# Mutating a helical minibinder against a Bacteroidota ATPase

The target is an ATPase from Bacteroidota, or possibly one domain of it, and the starting design is a 66-residue minibinder.

Target sequence: MSTQNFSYSFSTSKSPEEVYEILINPKNWWIGLHNEIITGKSENVNDEFSFSAGNGAYNSVQKLEEIILNEKIIWEVIESNLTFLKETDEWTGTKISFGISKENDKTKITFTHDGLIPEFECYAGCTGAWSQYLENLDQKLNRQ

Starting design: SLEKIRKIQDQFISSLENFIENNFGGDDDGGLSDEEKAQILRDATEFLFSMYSSEIQIALREMLQQ

Folding the sequences together gives this model.
């Protein structure tokens, strides 16, 4: 039985460079739904940023682990406190990534949360939240 | 399917129970009033409901599209 990580893909007419510049800064896409507070940096490898949502119900710290300019962004979740779970640090050690590729006249964006699998306590809630953020990002990148 | 939606609802209920245990369980430190606890619970309920309702909506769309 394969363990499938959460993944979500969509395309835009924006260039890979434009997409990368938006995605590298989580304040451009990981906001607008649950009173998020994001502090820290996400510019260079080893930069860290904190994410909080739901008035402290959800907290995590991400470290920028790998970038390939205009092609790939990977953050590692180095701390997490999901206060609505038995295993409050369930996200720690998982990875959040964007892949960016050119397909024909469009740019394909693939989001993956490596380690977010159906066996996780939060799976339904966490994938629901990701879908909300990613649908909004999809709309943002395709309206203008 | 309805079974998938039932499972999502069970997870929502479990998340509320865990939230209460993690934030109000154990020895009462006496640092929060009943009103403060109620506000914290309202905020958490709204947050968790939003997350899980999104997943339920996805499951419902799948059922209707067959």
């Amino acid at each position: 039985m394969s363990t499938q990580n959460f993944s979500y893909s969509f395309s835009t007419s924006k260039s890979p460079e434009e997409v990368y510049e938006i995605l590298i800064n989580p304040k451009n896409w990981w906001i607008g739904l649950h009173n998020e507070i994001i502090t820290g940096k996400s510019e260079n490898v080893n930069d860290e940023f904190s994410f909080s949502a739901g008035n402290g119900a959800y907290n995590s710290v991400q470290k920028l682990e790998e970038i390939i300019l205009n092609e790939k962004i990977i953050w590692e979740v180095i701390e997490s406190n999901l206060t609505f779970l038995k295993e409050t640090d369930e996200w720690t050690g998982t990875k959040i990534s964007f892949g960016i590729s050119k397909e024909n006249d469009k740019t394909k964006i693939t989001f993956t949360h490596d380690g977010l699998i159906p066996e996780f306590e939060c799976y339904a809630g966490c994938t629901g939240a990701w879908s909300q953020y990613l649908e909004n990002l999809d709309q943002k990148l395709n309206r203008q | 399917s309805l079974e998938k939606i039932r499972k999502i609802q069970d997870q929502f209920i479990s998340s509320l129970e865990n939230f209460i245990e993690n934030n109000f369980g154990g020895d009462d430190d006496g640092g929060l009033s009943d009103e403060e606890k109620a506000q914290i619970l309202r905020d958490a309920t709204e947050f968790l409901f939003s997350m899980y309702s999104s997943e339920i909506q996805i499951a419902l769309r799948e059922m209707l599209q067959q």

The binder meets the target with two helices. From the first, Ser15, Asn18, Phe19 and Asn22 gather around the target loop that carries Phe84, while Ile8 rests against target Ala124. From the second, Phe47 lies among target His34, Ala53, Gly54, Ala57, Tyr58 and Phe84, and Asp43 hydrogen-bonds to target Asn55. Further along, binder Met51, Tyr52, Ser54 and Glu55 follow the target helix containing Ala124, Gly125 and Gly128.

All structures here are computer models, and every effect on binding is predicted by scoring them, with nothing measured. Each variant adds one mutation to the best design so far, called the reference, and is compared with it.

## 1. Tyrosine at position 19

With tyrosine in place of Phe19, the variant scores below the reference, which is still the starting design. Both rings lie against target Ala57, Thr83 and Phe84, so the contacts do not explain the drop. The added hydroxyl may carry a cost in these largely nonpolar surroundings.

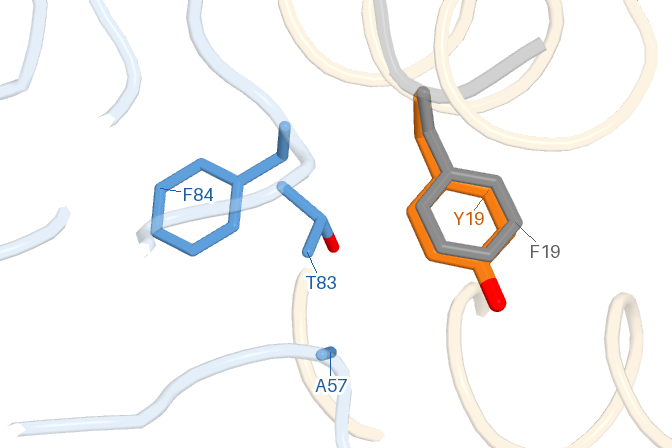
Tyrosine in place of Phe19 beside target Ala57, Thr83 and Phe84, with the old side chain gray, the new one orange and target residues blue. The close-ups each come from a single predicted structure, whose polar contacts are dashed; the discussion ignores those that don't recur across predictions.

## 2. Aspartate at position 19

Aspartate in place of Phe19 scores far below the reference. The variant cannot be placed reliably on the target, so its contacts are unknown. A short, charged side chain probably makes a poor substitute for a ring that covers target Ala57 and Phe84.

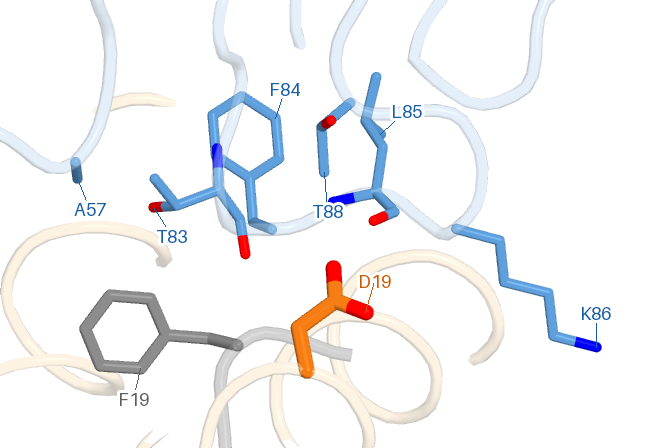
Aspartate in place of Phe19, overlaid on the reference pose near target Ala57, Thr83 and Phe84.

## 3. Glutamine at position 61

Glutamine in place of Arg61 leaves the score about where it was. The arginine, on the second helix, only grazes target Glu135, and glutamine finds no lasting partner. Binder Ser54 gains a hydrogen bond to target Gln132 without evident benefit. The positive charge seems to contribute little, but the mutation is not kept.

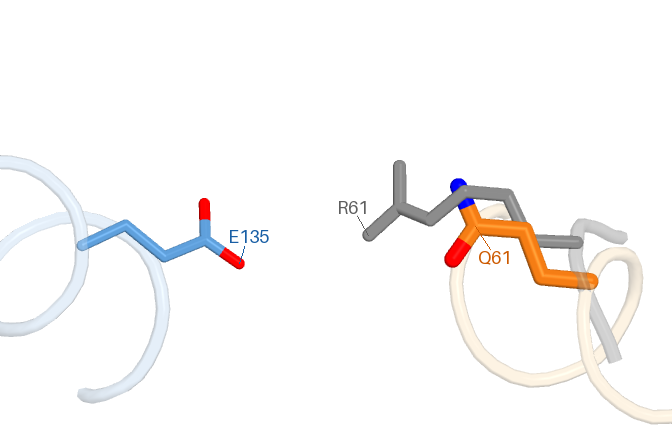
Glutamine in place of Arg61, with target Glu135.

## 4. Glutamine at position 19

The variant with glutamine in place of Phe19 scores below the reference. Its position on the target is uncertain, leaving no new contacts to compare with those of the ring. Glutamine is uncharged, so the result suggests that avoiding a charge is not enough and that the nonpolar surface itself matters.

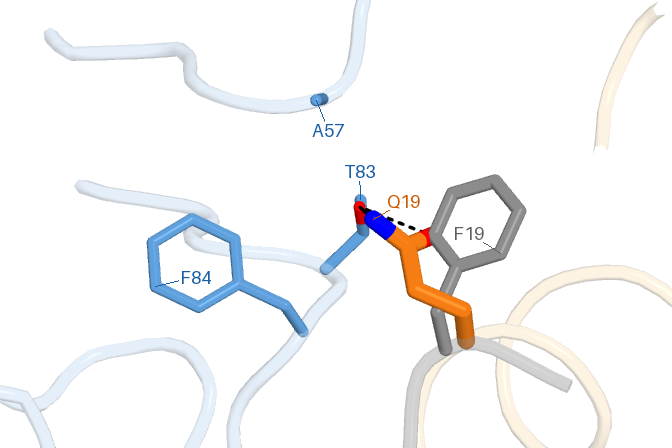
Glutamine in place of Phe19, with target Ala57, Thr83 and Phe84.

## 5. Methionine at position 8

Putting methionine in place of Ile8 takes the score below the reference. Isoleucine rests against target Ala124, whereas methionine only brushes it. The longer, more flexible side chain may settle less well at this end of the interface.

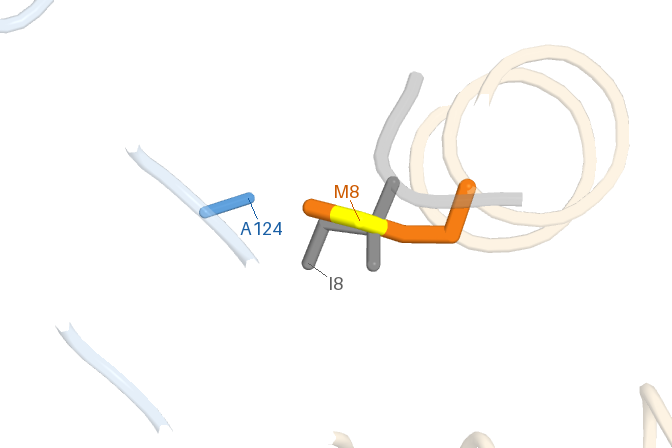
Methionine in place of Ile8, with target Ala124.

## 6. Leucine at position 8

Leucine in place of Ile8 scores about level with the reference and is not adopted. It too makes only slight contact with target Ala124. Elsewhere, binder Ser54 stops packing against target Gly128, and binder Glu55 loses its hydrogen bond to target Thr127. Since leucine loosens the Ala124 contact at no clear cost, that loosening alone cannot explain the methionine result. A branched side chain may simply fit better.

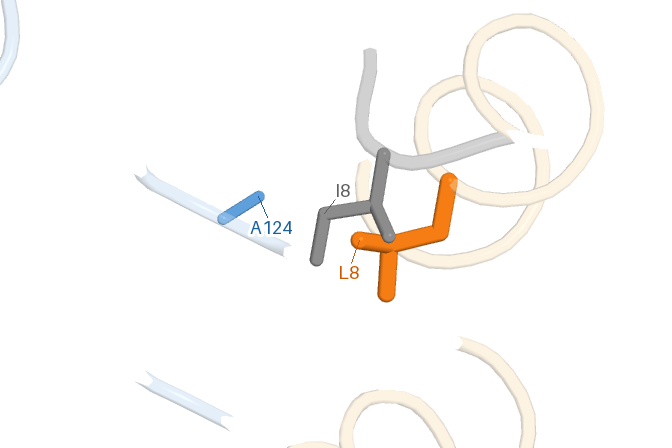
Leucine in place of Ile8, with target Ala124.

## 7. Alanine at position 15

With alanine in place of Ser15, the variant scores above the reference and replaces it. Both residues touch target Phe84, and on the other helix binder Met51 now reaches target Ala129. Alanine offers the aromatic ring a methyl group with no hydroxyl to satisfy, and it favors helices more than serine does. Either property could contribute.

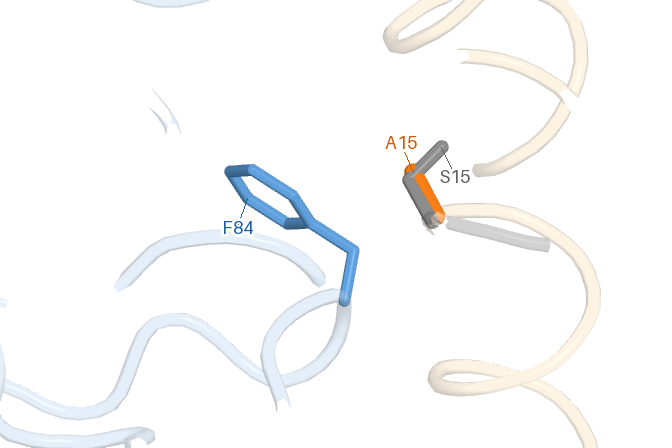
Alanine in place of Ser15, with target Phe84.

## 8. Lysine at position 40

Lysine in place of Ile40 scores above the reference, so it is carried forward with Ala15. Old and new side chains alike only skim target Asn55, and the contacts give no clear reason for the gain. A flexible, charged residue may suit this polar edge better than a hydrophobic one.

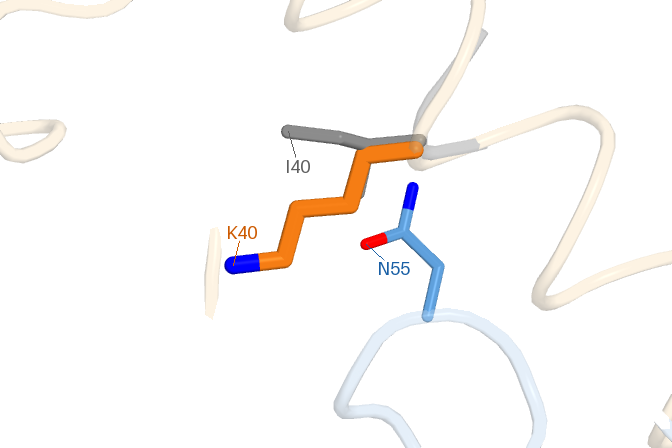
Lysine in place of Ile40, with target Asn55.

## 9. Alanine at position 55

Alanine in place of Glu55 lifts the score above the reference and joins Ala15 and Lys40 in the new one. Alanine keeps the contact with target Ala124 but gives up the glutamate's hydrogen bonds to target Thr127 and the backbone of Gly128. Binder Lys40 now settles against target Asn55, and Met51 against target Cys126. Meanwhile binder Phe47 loses touch with target Phe84, and Tyr52 with target Ala124.

Modelled hydrogen bonds do not always pay their way. These may not offset the cost of holding a long, charged side chain against the target helix.

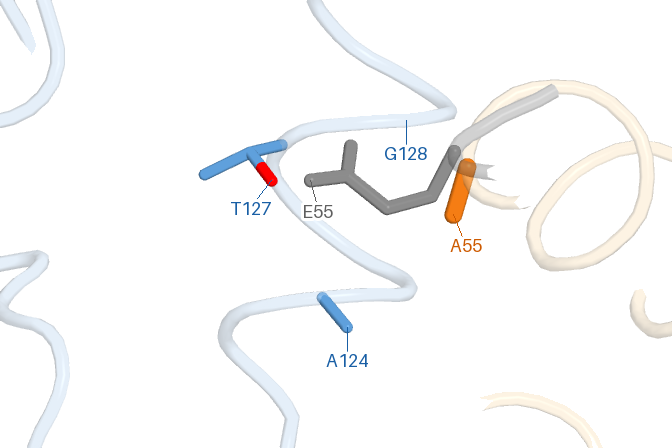
Alanine in place of Glu55, with target Ala124, Thr127 and Gly128.

## 10. Tyrosine at position 19

On the updated reference, tyrosine in place of Phe19 scores about the same. Either ring contacts target Ala57 and Phe84, and phenylalanine stays. The same mutation scored below the starting design, so any cost of the hydroxyl appears to depend on the rest of the binder.

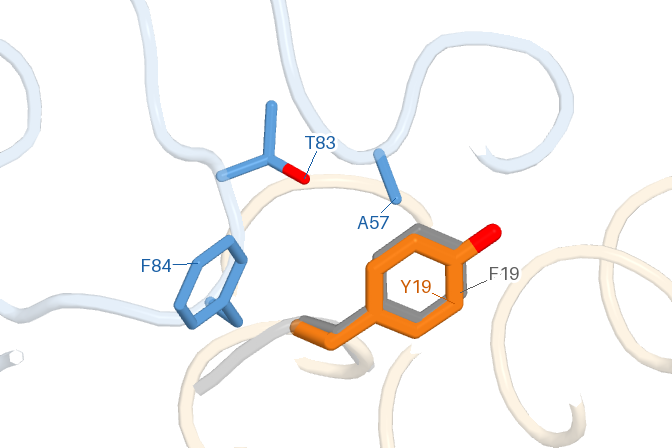
Tyrosine in place of Phe19, with target Ala57, Thr83 and Phe84.

## 11. Leucine at position 54

Leucine in place of Ser54 scores below the reference. Serine sits against target Gly128 and hydrogen-bonds to its backbone. Leucine touches both Gly128 and Gln132 but cannot make that bond, although the backbone of binder Glu46 gains one to target His34. Glycine leaves the target backbone exposed here, which may suit a small polar partner better than a bulky nonpolar one.

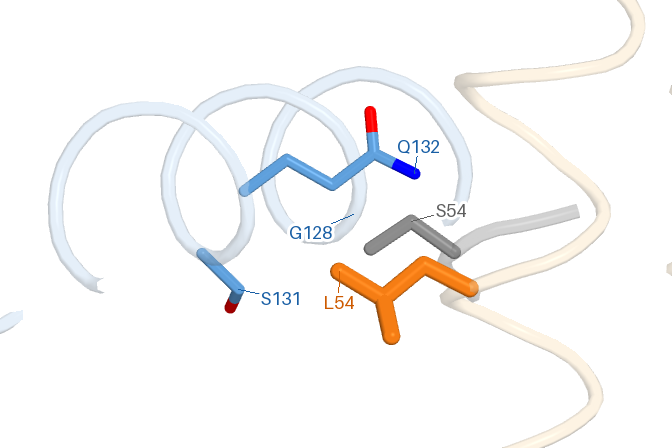
Leucine in place of Ser54, with target Gly128, Ser131 and Gln132.

## 12. Threonine at position 54

The score holds roughly steady with threonine in place of Ser54, and serine is retained. Threonine touches target Gly128 and Gln132, trading serine's bond to the Gly128 backbone for one to Gln132. The backbone of binder Ser50 also bonds to Gln132, while Met51 loses contact with target Cys126. Taken with leucine, this suggests that a small hydroxyl-bearing residue matters more than its exact partner.

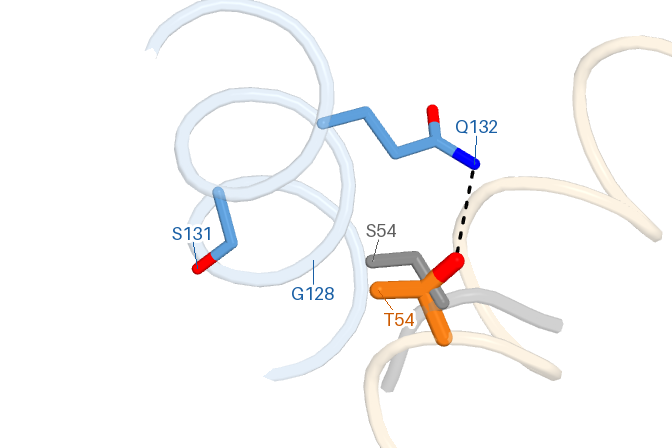
Threonine in place of Ser54, with target Gly128, Ser131 and Gln132.

## 13. Serine at position 46

Serine in place of Glu46 scores on a par with the reference, which stands. Glutamate leans against target His34, while the shorter serine has no consistent contact with the target. That contact therefore seems dispensable.

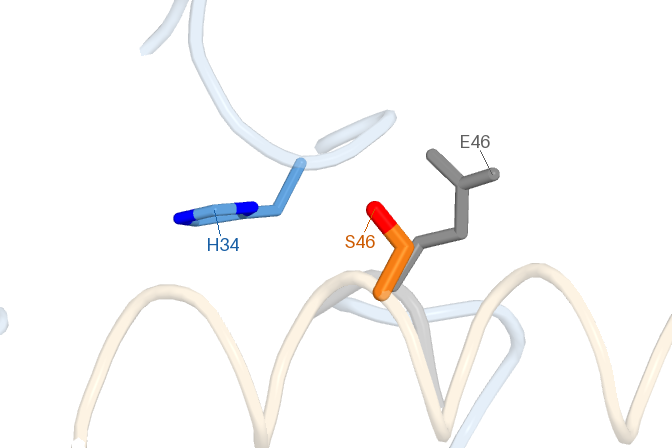
Serine in place of Glu46, with target His34.

## 14. Tyrosine at position 43

With tyrosine in place of Asp43, the score falls below the reference. Aspartate nestles against target His34, Gly54 and Asn55, hydrogen-bonding to the histidine and asparagine. Tyrosine lies against target Asn35 and Asn55 without those bonds. Binder Asn23 also loses its bond to target Thr83, and Lys40 its packing with Asn55, though Tyr52 regains target Ala124. The ring probably cannot replace a compact hydrogen-bond acceptor between these loops.

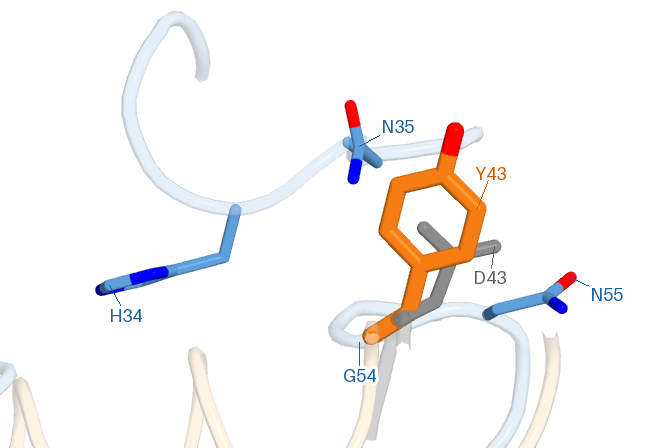
Tyrosine in place of Asp43, with target His34, Asn35, Gly54 and Asn55.

## 15. Leucine at position 14

Leucine in place of Ser14 scores much like the reference and is set aside. Each residue has only marginal contact with target Phe84. Extra hydrophobic bulk seems to gain nothing where it does not engage the target.

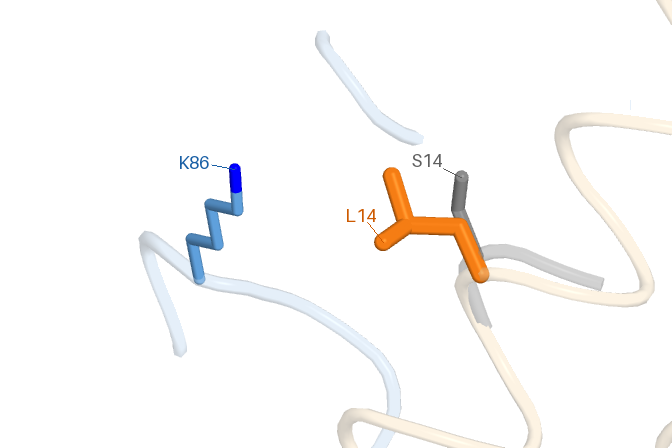
Leucine in place of Ser14, with target Lys86.

## 16. Arginine at position 52

The variant with arginine in place of Tyr52 scores far below the reference. Tyrosine lies against target Gly125, whereas arginine makes no stable contact. Binder Met51 also loses target Ala129, although Phe47 recovers target Phe84. A flat ring can rest closely on a glycine in a helix, and a flexible, charged side chain likely cannot fill that role.

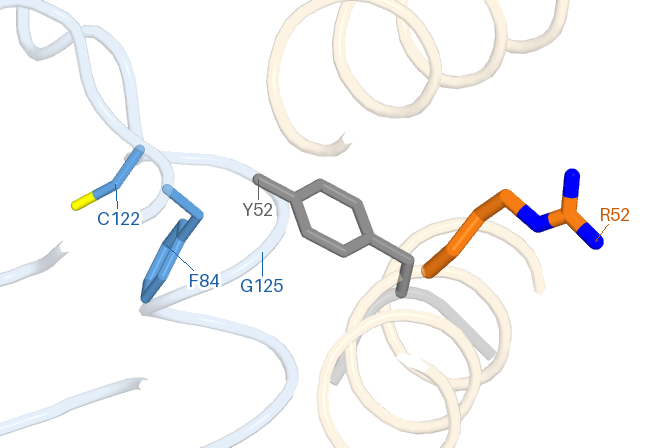
Arginine in place of Tyr52, with target Phe84, Cys122 and Gly125.

## 17. Glycine at position 19

Glycine in place of Phe19 scores below the reference. The ring's packing against target Ala57 and Phe84 gives way to faint contact with Thr83 and Phe84, and binder Asn22 loses its bond to the backbone of target Leu85. Removing the side chain probably leaves a gap, and glycine may also loosen the helix.

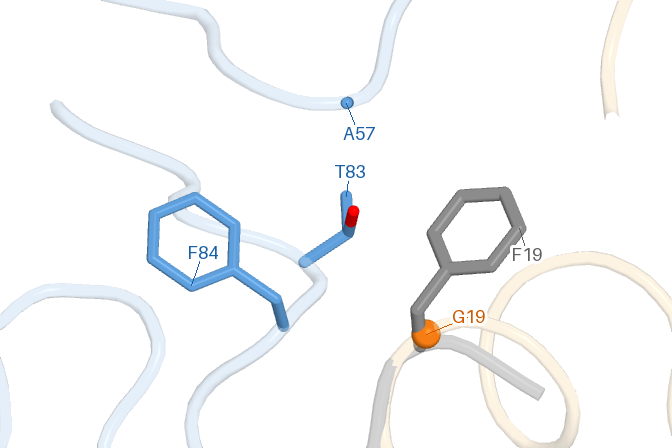
Glycine in place of Phe19, with target Ala57, Thr83 and Phe84.

## The resulting design

The best design is the reference established by variant 9, carrying Ala15, Lys40 and Ala55. It scores far above the starting design, and its interface is predicted with confidence.

Final sequence: SLEKIRKIQDQFISALENFIENNFGGDDDGGLSDEEKAQKLRDATEFLFSMYSSAIQIALREMLQQ

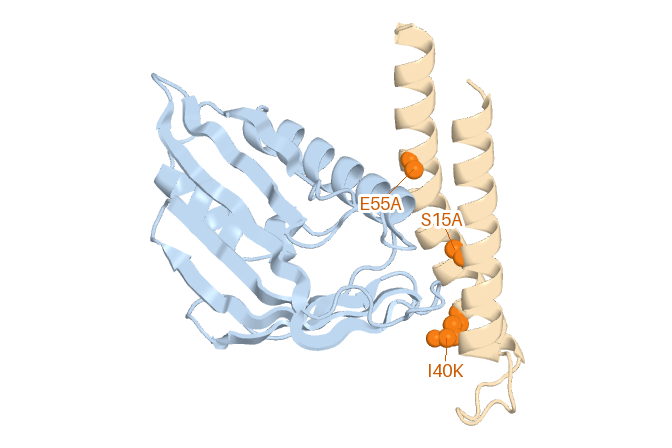
The whole final complex, with the target pale blue, the binder pale orange and the side chains that differ from the start as orange spheres.

## What the predictions favor against this target

The predictions favor aromatic rings at binder position 19, against target Ala57 and Phe84, and at position 52, against target Gly125. Phenylalanine is the safer ring at 19, and tyrosine is the one supported at 52. Binder Phe47, Leu48 and Met51 complete the hydrophobic center, while Asn18, Asn22 and Asn23 hydrogen-bond to the target's Phe84 loop. None of these was mutated, so their importance is inferred from contacts alone.

Around that center, alanine is favored at binder position 15, facing target Phe84, and at 55, facing target Ala124. The polar choices are aspartate at 43, bonding to target His34 and Asn55, serine or threonine at 54, beside target Gly128, and lysine at 40, which in the final model bonds to the backbone of target Asn55. Position 8 accepts isoleucine or leucine, and positions 14, 46 and 61 each tolerate the substitution tried.

For predicted binding, the main thing to avoid is trading the ring at 19 or 52 for a charged side chain. Glutamine or glycine at 19, methionine at 8, and bulky replacements for the small polar residues at 43 and 54 are also disfavored.